# Substitutions in a nanobody designed against ribosomal protein bS20c

The target was the small ribosomal subunit protein bS20c from Ochrophyta.

Target sequence: MANNKSAVKRIKINERNRLVNRTYKGNVKSIIKVYLDNLKTYELSKTDENKNKVDESLKLAYSRIDKATKRNVFHKNKAARKKSQLANYLKMI

Starting nanobody, numbered sequentially along the chain: QVQLVESGGGLVQAGGSLRLSCAASGFTIDDFNSYWYRQAPGKEREWVAAINWLYDETEYADSVKGRFTISRDNAKNTVYLQMNSLKPEDTAVYYCYVSLLREYWGQGTQVTVSA

Backbone model:
Amino acid sequence: MANNKSAVKRIKINERNRLVNRTYKGNVKSIIKVYLDNLKTYELSKTDENKNKVDESLKLAYSRIDKATKRNVFHKNKAARKKSQLANYLKMI
Amino acid sequence: QVQLVESGGGLVQAGGSLRLSCAASGFTIDDFNSYWYRQAPGKEREWVAAINWLYDETEYADSVKGRFTISRDNAKNTVYLQMNSLKPEDTAVYYCYVSLLREYWGQGTQVTVSA
């Protein structure tokens, strides 16, 4: 009886953890797409308004990566490398 | 100068293996999603495999699952396609493709699988 309840609890926890991890990964992917789209727009039209959109979406991307790192979706060293790579994309334009 | 150069293609008998390489120059391969595509004569180019830059997750076309493996070696700035249990249907020109901020295609390498 107790072993059955413990096994069922572990299955439910694992399913919840998989869903939470997928959600954090999705949130990071979504904001990065926004940032890259903003970069492409800024490359074509280098206005202050477009630069502000790039800067704002980069800040949000950092925040989402940091939140994912706290949830162990990202390892800390990988998170730092990916944030640096995102900042470097702005230097490419 | 930005370039992707595929190598490792050739003639192999069915059941054999080949490892394709895609060497990047002028940019860092780890900054991009990396893909392999292939095109058989008279057919449209089709997606084969992908490796995601952000999470290193891999995906495969159903026709190659369990037989092909995409990988990346950042130190060599190179993406690989390990092809095992090759079939005549795998005969094609194989292309390396990267995308994210920029998109680049390689020139392709011929793989021919004889019965």

All structures and binding outcomes described here were computed by a predictive model, not measured.

## T28D

T28D in CDR1 was predicted to leave binding essentially unchanged. Neither threonine nor aspartate made lasting contact with the target, so the added charge apparently had no partner. The starting sequence remained the working design, the basis for the next substitution and comparison.

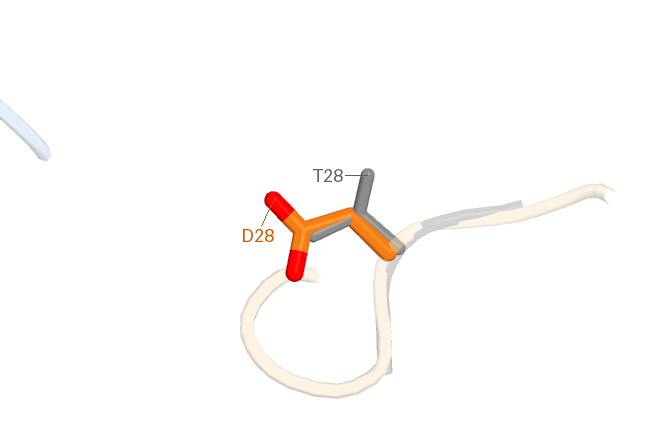
T28D, with no target residue near enough to draw; close-ups show the old side chain in gray, the new in orange and target residues in blue. These views use one predicted model apiece and draw its polar contacts as dashes; the text goes by what most predictions agree on, which may be fewer bonds.

## L100I

L100I in CDR3 was predicted to weaken binding sharply. The leucine had rested against target Leu36 and Tyr89, but the variant could not be placed reliably. Those contacts did not explain such a response to a conservative substitution, and leucine was retained.

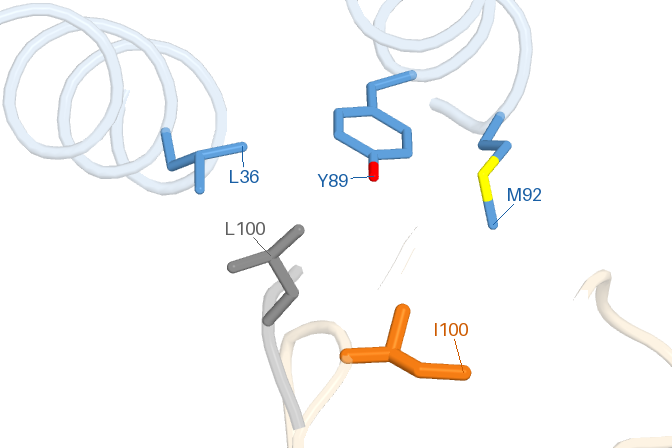
L100I overlaid on the earlier pose, with target Leu36, Tyr89 and Met92.

## L54R

A large predicted loss of stability followed L54R in CDR2. Leucine had nestled among target Val28, Ile32, Phe74 and Lys82, with a backbone hydrogen bond to Lys78. No dependable arrangement emerged for arginine, whose positive charge probably suited neither the hydrophobic patch nor its bordering lysines.

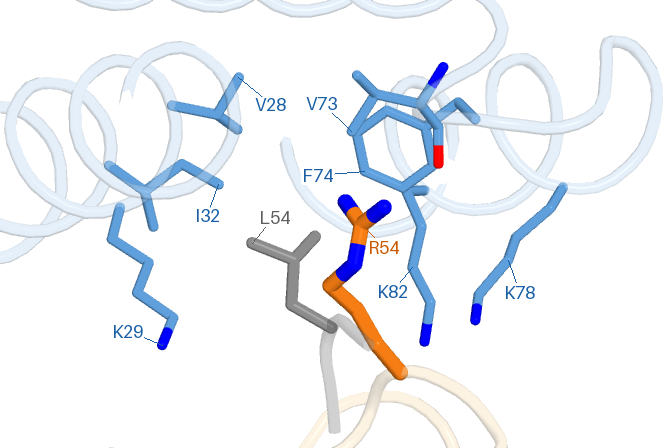
L54R overlaid on the earlier pose, with target Val28, Ile32, Phe74, Lys78 and Lys82.

## Y55F

Y55F in CDR2 was predicted to strengthen binding. Tyrosine had hydrogen-bonded to the backbone of target Lys25 and lain against Lys25, Lys29 and Phe74. Phenylalanine gave up the bond, kept the packing and also reached Val28 and Val73, suggesting that nonpolar contact was worth more here than the hydroxyl. This variant became the working design.

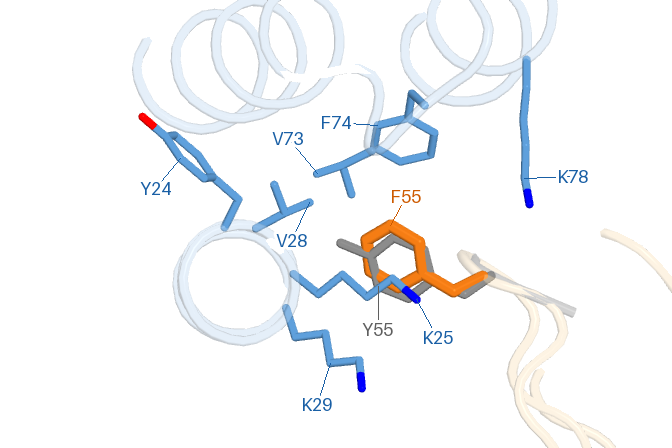
Y55F, with target Lys25, Val28, Lys29, Val73 and Phe74.

## E57Y

The CDR2 substitution E57Y was predicted to destabilize the complex severely. Glutamate had formed salt bridges with target Lys25 and Lys29, which neutral tyrosine could not reproduce. This loss probably explained why the variant's position on the target was uncertain.

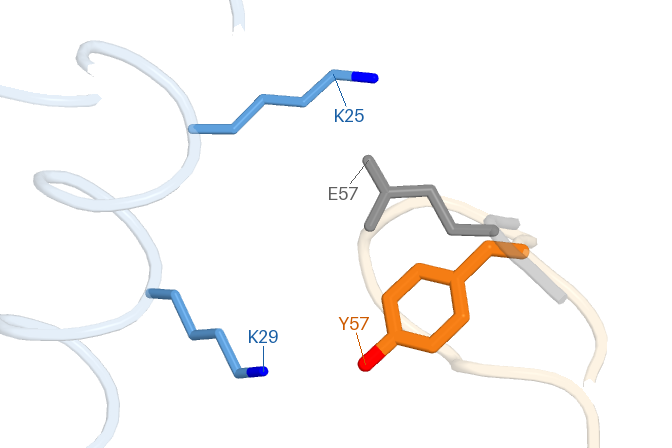
E57Y, with target Lys25 and Lys29.

## F55L

With F55L, predicted binding weakened. Leucine still touched target Lys25 and Phe74 but lost Val28, Lys29 and Val73, and the backbone bond from binder Leu54 to target Lys78 disappeared. The smaller side chain seemed unable to cover the ring's footprint.

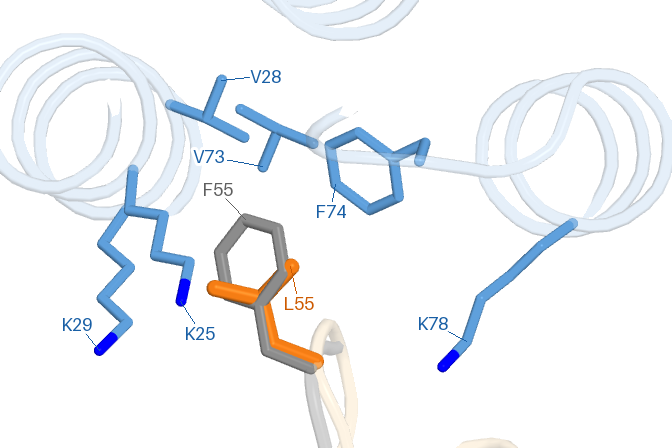
F55L, with target Lys25, Val28, Lys29, Val73 and Phe74.

## L101E

L101E in CDR3 was predicted to weaken binding greatly. Leucine had contacted target Leu39, Lys40, Tyr89 and Met92, whereas the variant had no well-defined binding mode. Burying a carboxylate on this largely nonpolar surface was probably too costly, even with a lysine nearby.

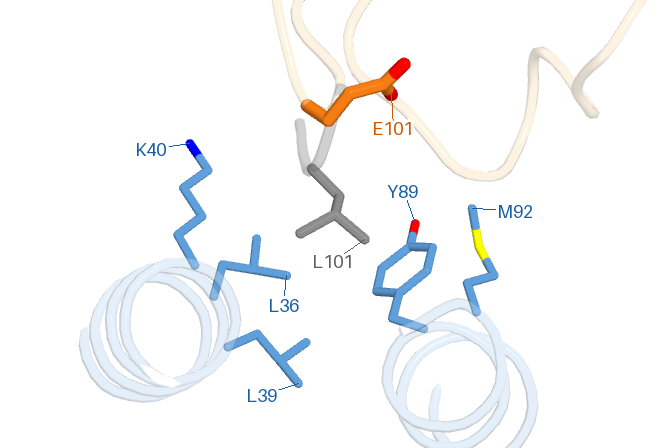
L101E overlaid on the earlier pose, with target Leu36, Leu39, Lys40, Tyr89 and Met92.

## L100Y

L100Y was predicted to destabilize the complex. Tyrosine kept contact with target Leu36, reached Ile32 and made a backbone hydrogen bond to Lys40. However, it left Tyr89, and binder Leu101 lost target Lys40, suggesting that the bulky ring shifted CDR3 unfavorably.

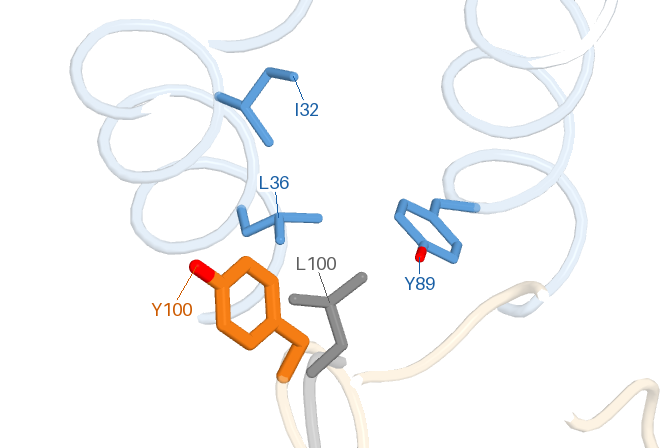
L100Y, with target Ile32, Leu36 and Tyr89.

## L54W

Predicted binding was weaker with L54W. Tryptophan preserved the leucine's contacts and added target Val28 and Ile65, but binder Trp53, Phe55 and Glu57 lost their respective contacts with target Gln85, Val28 and Lys25. The indole appeared to gain room at its neighbors' expense.

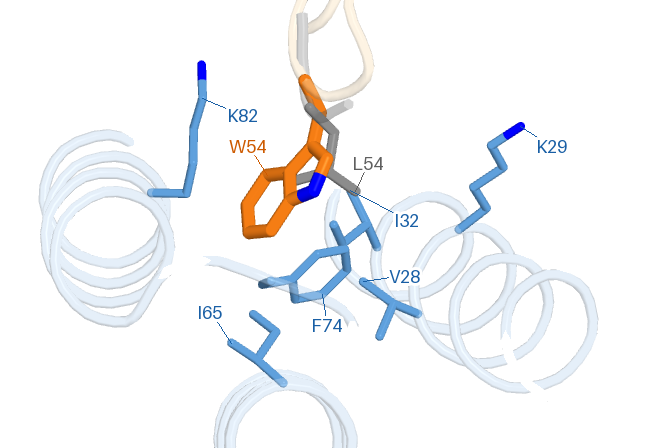
L54W, with target Val28, Ile32, Ile65, Phe74 and Lys82.

## F55A

F55A was predicted to destabilize the complex drastically, and the variant could not be positioned with confidence. A methyl group presumably left bare most of the surface that phenylalanine had covered, including target Val28, Val73 and Phe74.

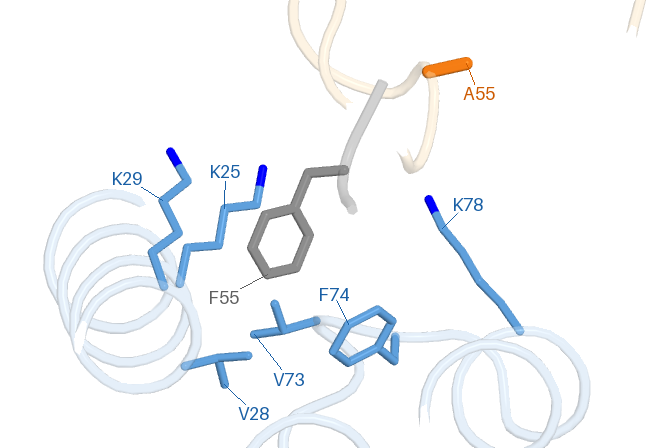
F55A overlaid on the earlier pose, with target Lys25, Val28, Lys29, Val73 and Phe74.

## F55W

F55W was predicted to weaken binding. Tryptophan retained target Lys25, Val28, Val73 and Phe74 but lost Lys29, as did the salt bridge from binder Glu57. The site seemed to accept a larger ring only by sacrificing interactions at its charged edge.

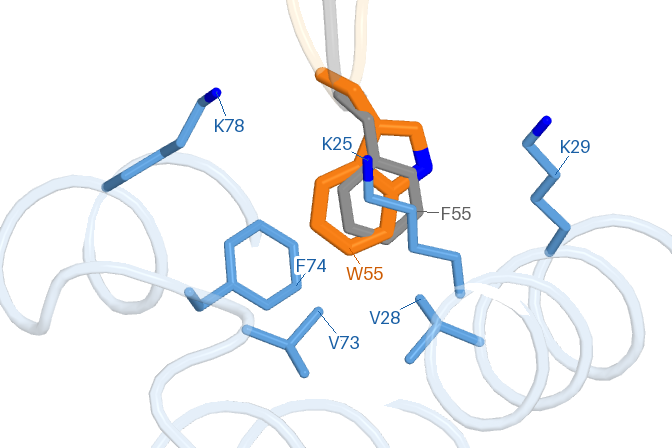
F55W, with target Lys25, Val28, Lys29, Val73 and Phe74.

## W53Y

The complex was predicted to be less stable with W53Y in CDR2. Tryptophan had spanned target Ile32, Lys82, Gln85 and Leu86, while tyrosine kept only the packing and backbone hydrogen bond with Lys82. Binder Asp31 also stopped packing against target Tyr89. The broad indole was probably needed to bridge these helical surfaces.

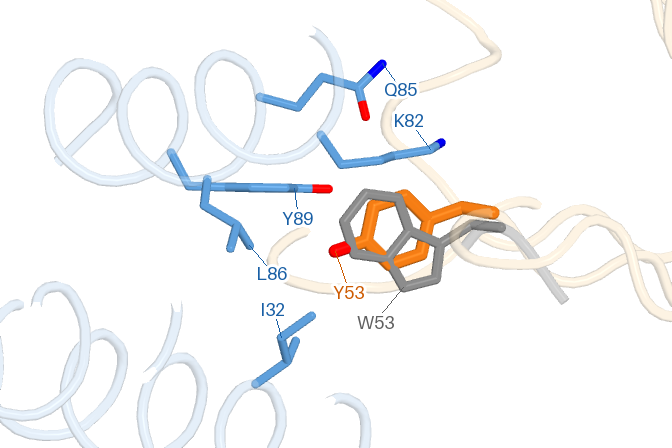
W53Y, with target Ile32, Lys82, Gln85, Leu86 and Tyr89.

## L100I on the Y55F background

In the presence of Phe55, L100I was predicted to strengthen binding, and the variant became the working design. Like leucine, isoleucine contacted target Leu36 and Tyr89. Binder Leu101 gained target Leu36, and binder Asp30 gained a backbone hydrogen bond to Gln85, although binder Leu54 lost its bond to Lys78.

Only Y55F distinguished this background from the one in which L100I had fared badly. Better anchoring by CDR2 may have allowed a favorable adjustment in CDR3, but the contacts did not establish the cause.

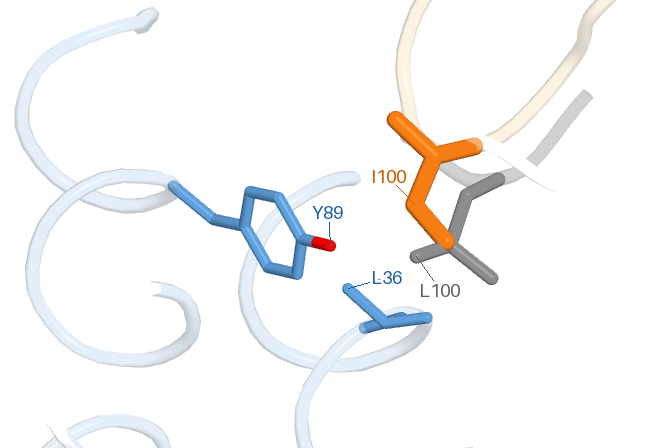
L100I, with target Leu36 and Tyr89.

## E57A

E57A was predicted to weaken binding severely and yielded no trustworthy placement. Alanine, like tyrosine, could not form salt bridges with target Lys25 and Lys29. Similar outcomes for small and large neutral residues pointed to the missing charge as the cause.

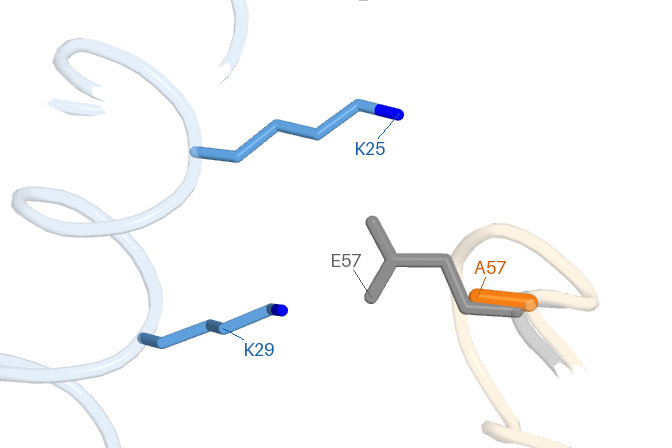
E57A overlaid on the earlier pose, with target Lys25 and Lys29.

## D31A

D31A in CDR1 was predicted to stabilize the complex and was carried into the working design. Alanine traded the aspartate's hydrogen bond to target Gln85 for packing against Gln85 and Tyr89, while keeping the backbone bond to Tyr89. Binder Asp30 moved its backbone bond from target Gln85 to Lys82, and binder Trp53 lost contact with Gln85. A small nonpolar group apparently fitted against this helix better than a carboxylate.

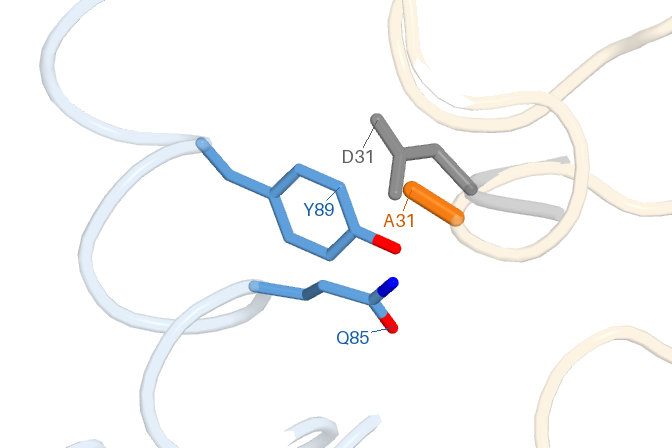
D31A, with target Gln85 and Tyr89.

## A31V

A steep drop in predicted binding strength came with A31V. Valine made the same contacts as alanine, but binder Asp30 lost its salt bridge to target Lys82, and binder Phe32 lost target Met92. The branched side chain may have displaced CDR1 from a close fit.

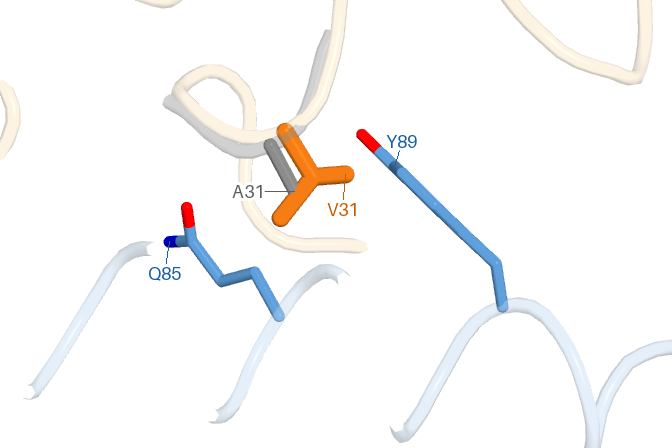
A31V, with target Gln85 and Tyr89.

## L54W on the Y55F, L100I and D31A background

L54W was again predicted to weaken binding. Tryptophan added target Val28 and Ile65 but lost Lys29, and binder Trp53 regained target Gln85. As before, binder Phe55 lost target Val28, consistent with adjacent rings competing for the same space.

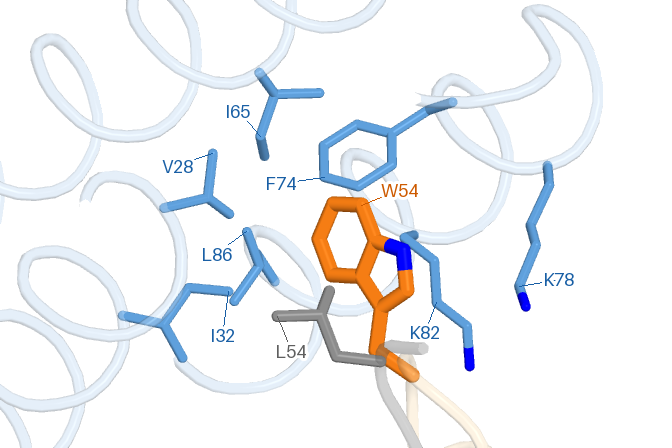
L54W, with target Val28, Ile32, Ile65, Phe74 and Lys82.

## F55I

F55I was predicted to destabilize the complex greatly. Of the phenylalanine's partners, isoleucine kept only target Lys29 and Phe74. Binder Glu57 lost its salt bridges and binder Phe32 lost target Met92, although binder Trp53 regained Gln85. The ring therefore seemed both to fill its own site and to help position the nearby glutamate.

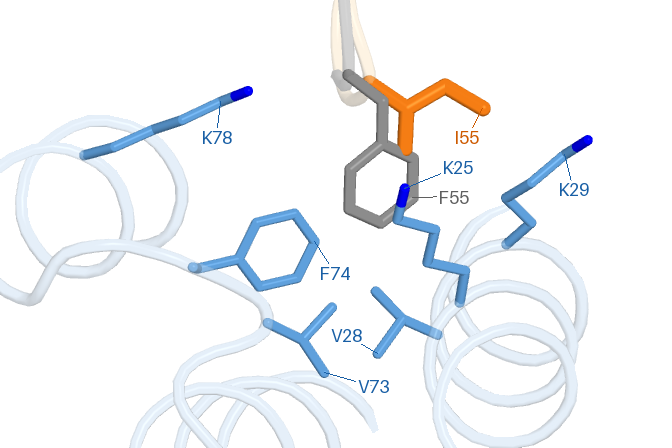
F55I, with target Lys25, Val28, Lys29, Val73 and Phe74.

## I100G

For I100G, the prediction was weaker binding. Glycine only grazed target Leu36, Lys40 and Tyr89. Binder Trp53 and Leu101 gained target Gln85 and Met92, respectively, but binder Phe32 and Arg102 lost interactions with Met92. These rearrangements apparently could not replace the isoleucine's hydrophobic packing, so isoleucine stayed.

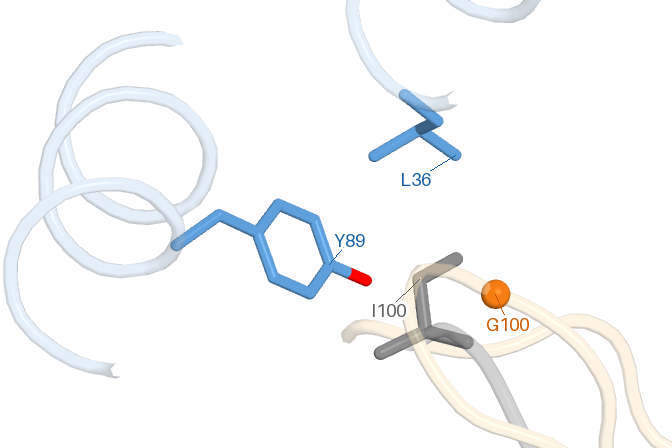
I100G, with target Leu36 and Tyr89.

## The final design

The best design combined Y55F, L100I and D31A. It was predicted to bind far more strongly than the starting nanobody, and its interface was modelled with confidence.

Final sequence: QVQLVESGGGLVQAGGSLRLSCAASGFTIDAFNSYWYRQAPGKEREWVAAINWLFDETEYADSVKGRFTISRDNAKNTVYLQMNSLKPEDTAVYYCYVSILREYWGQGTQVTVSA

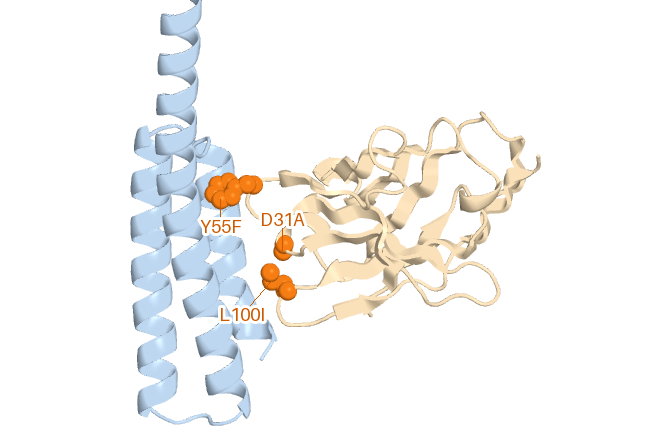
The final complex, with the target in pale blue, the nanobody in pale orange and the substituted side chains as orange spheres.

## What the target wants from a binder

The predictions favored closely fitted hydrophobic side chains bordered by complementary charges. In CDR2, binder Trp53 bridged target Ile32 and Leu86, Leu54 lay against Ile32 and Phe74, and Phe55 covered Val28, Val73 and Phe74. In CDR3, aliphatic residues at 100 and 101 suited the surface around target Leu36, Leu39 and Tyr89, with isoleucine preferred at 100 only once Phe55 was present. In CDR1, position 31 favored alanine against target Gln85 and Tyr89.

At the rim, the predictions favored an acidic residue at binder position 57, facing target Lys25 and Lys29. Binder Asp30 paired with target Arg81 and Lys82, binder Asp56 with Lys78, and binder Arg102 with Glu43, although these positions were never varied.

The predictions argued against charged residues at binder positions 54 and 101, neutral ones at 57, smaller ones at 53, 55 and 100, and added bulk at 31, 54, 55 and 100. A larger side chain was not favored when its new contacts came at the cost of its neighbors' interactions.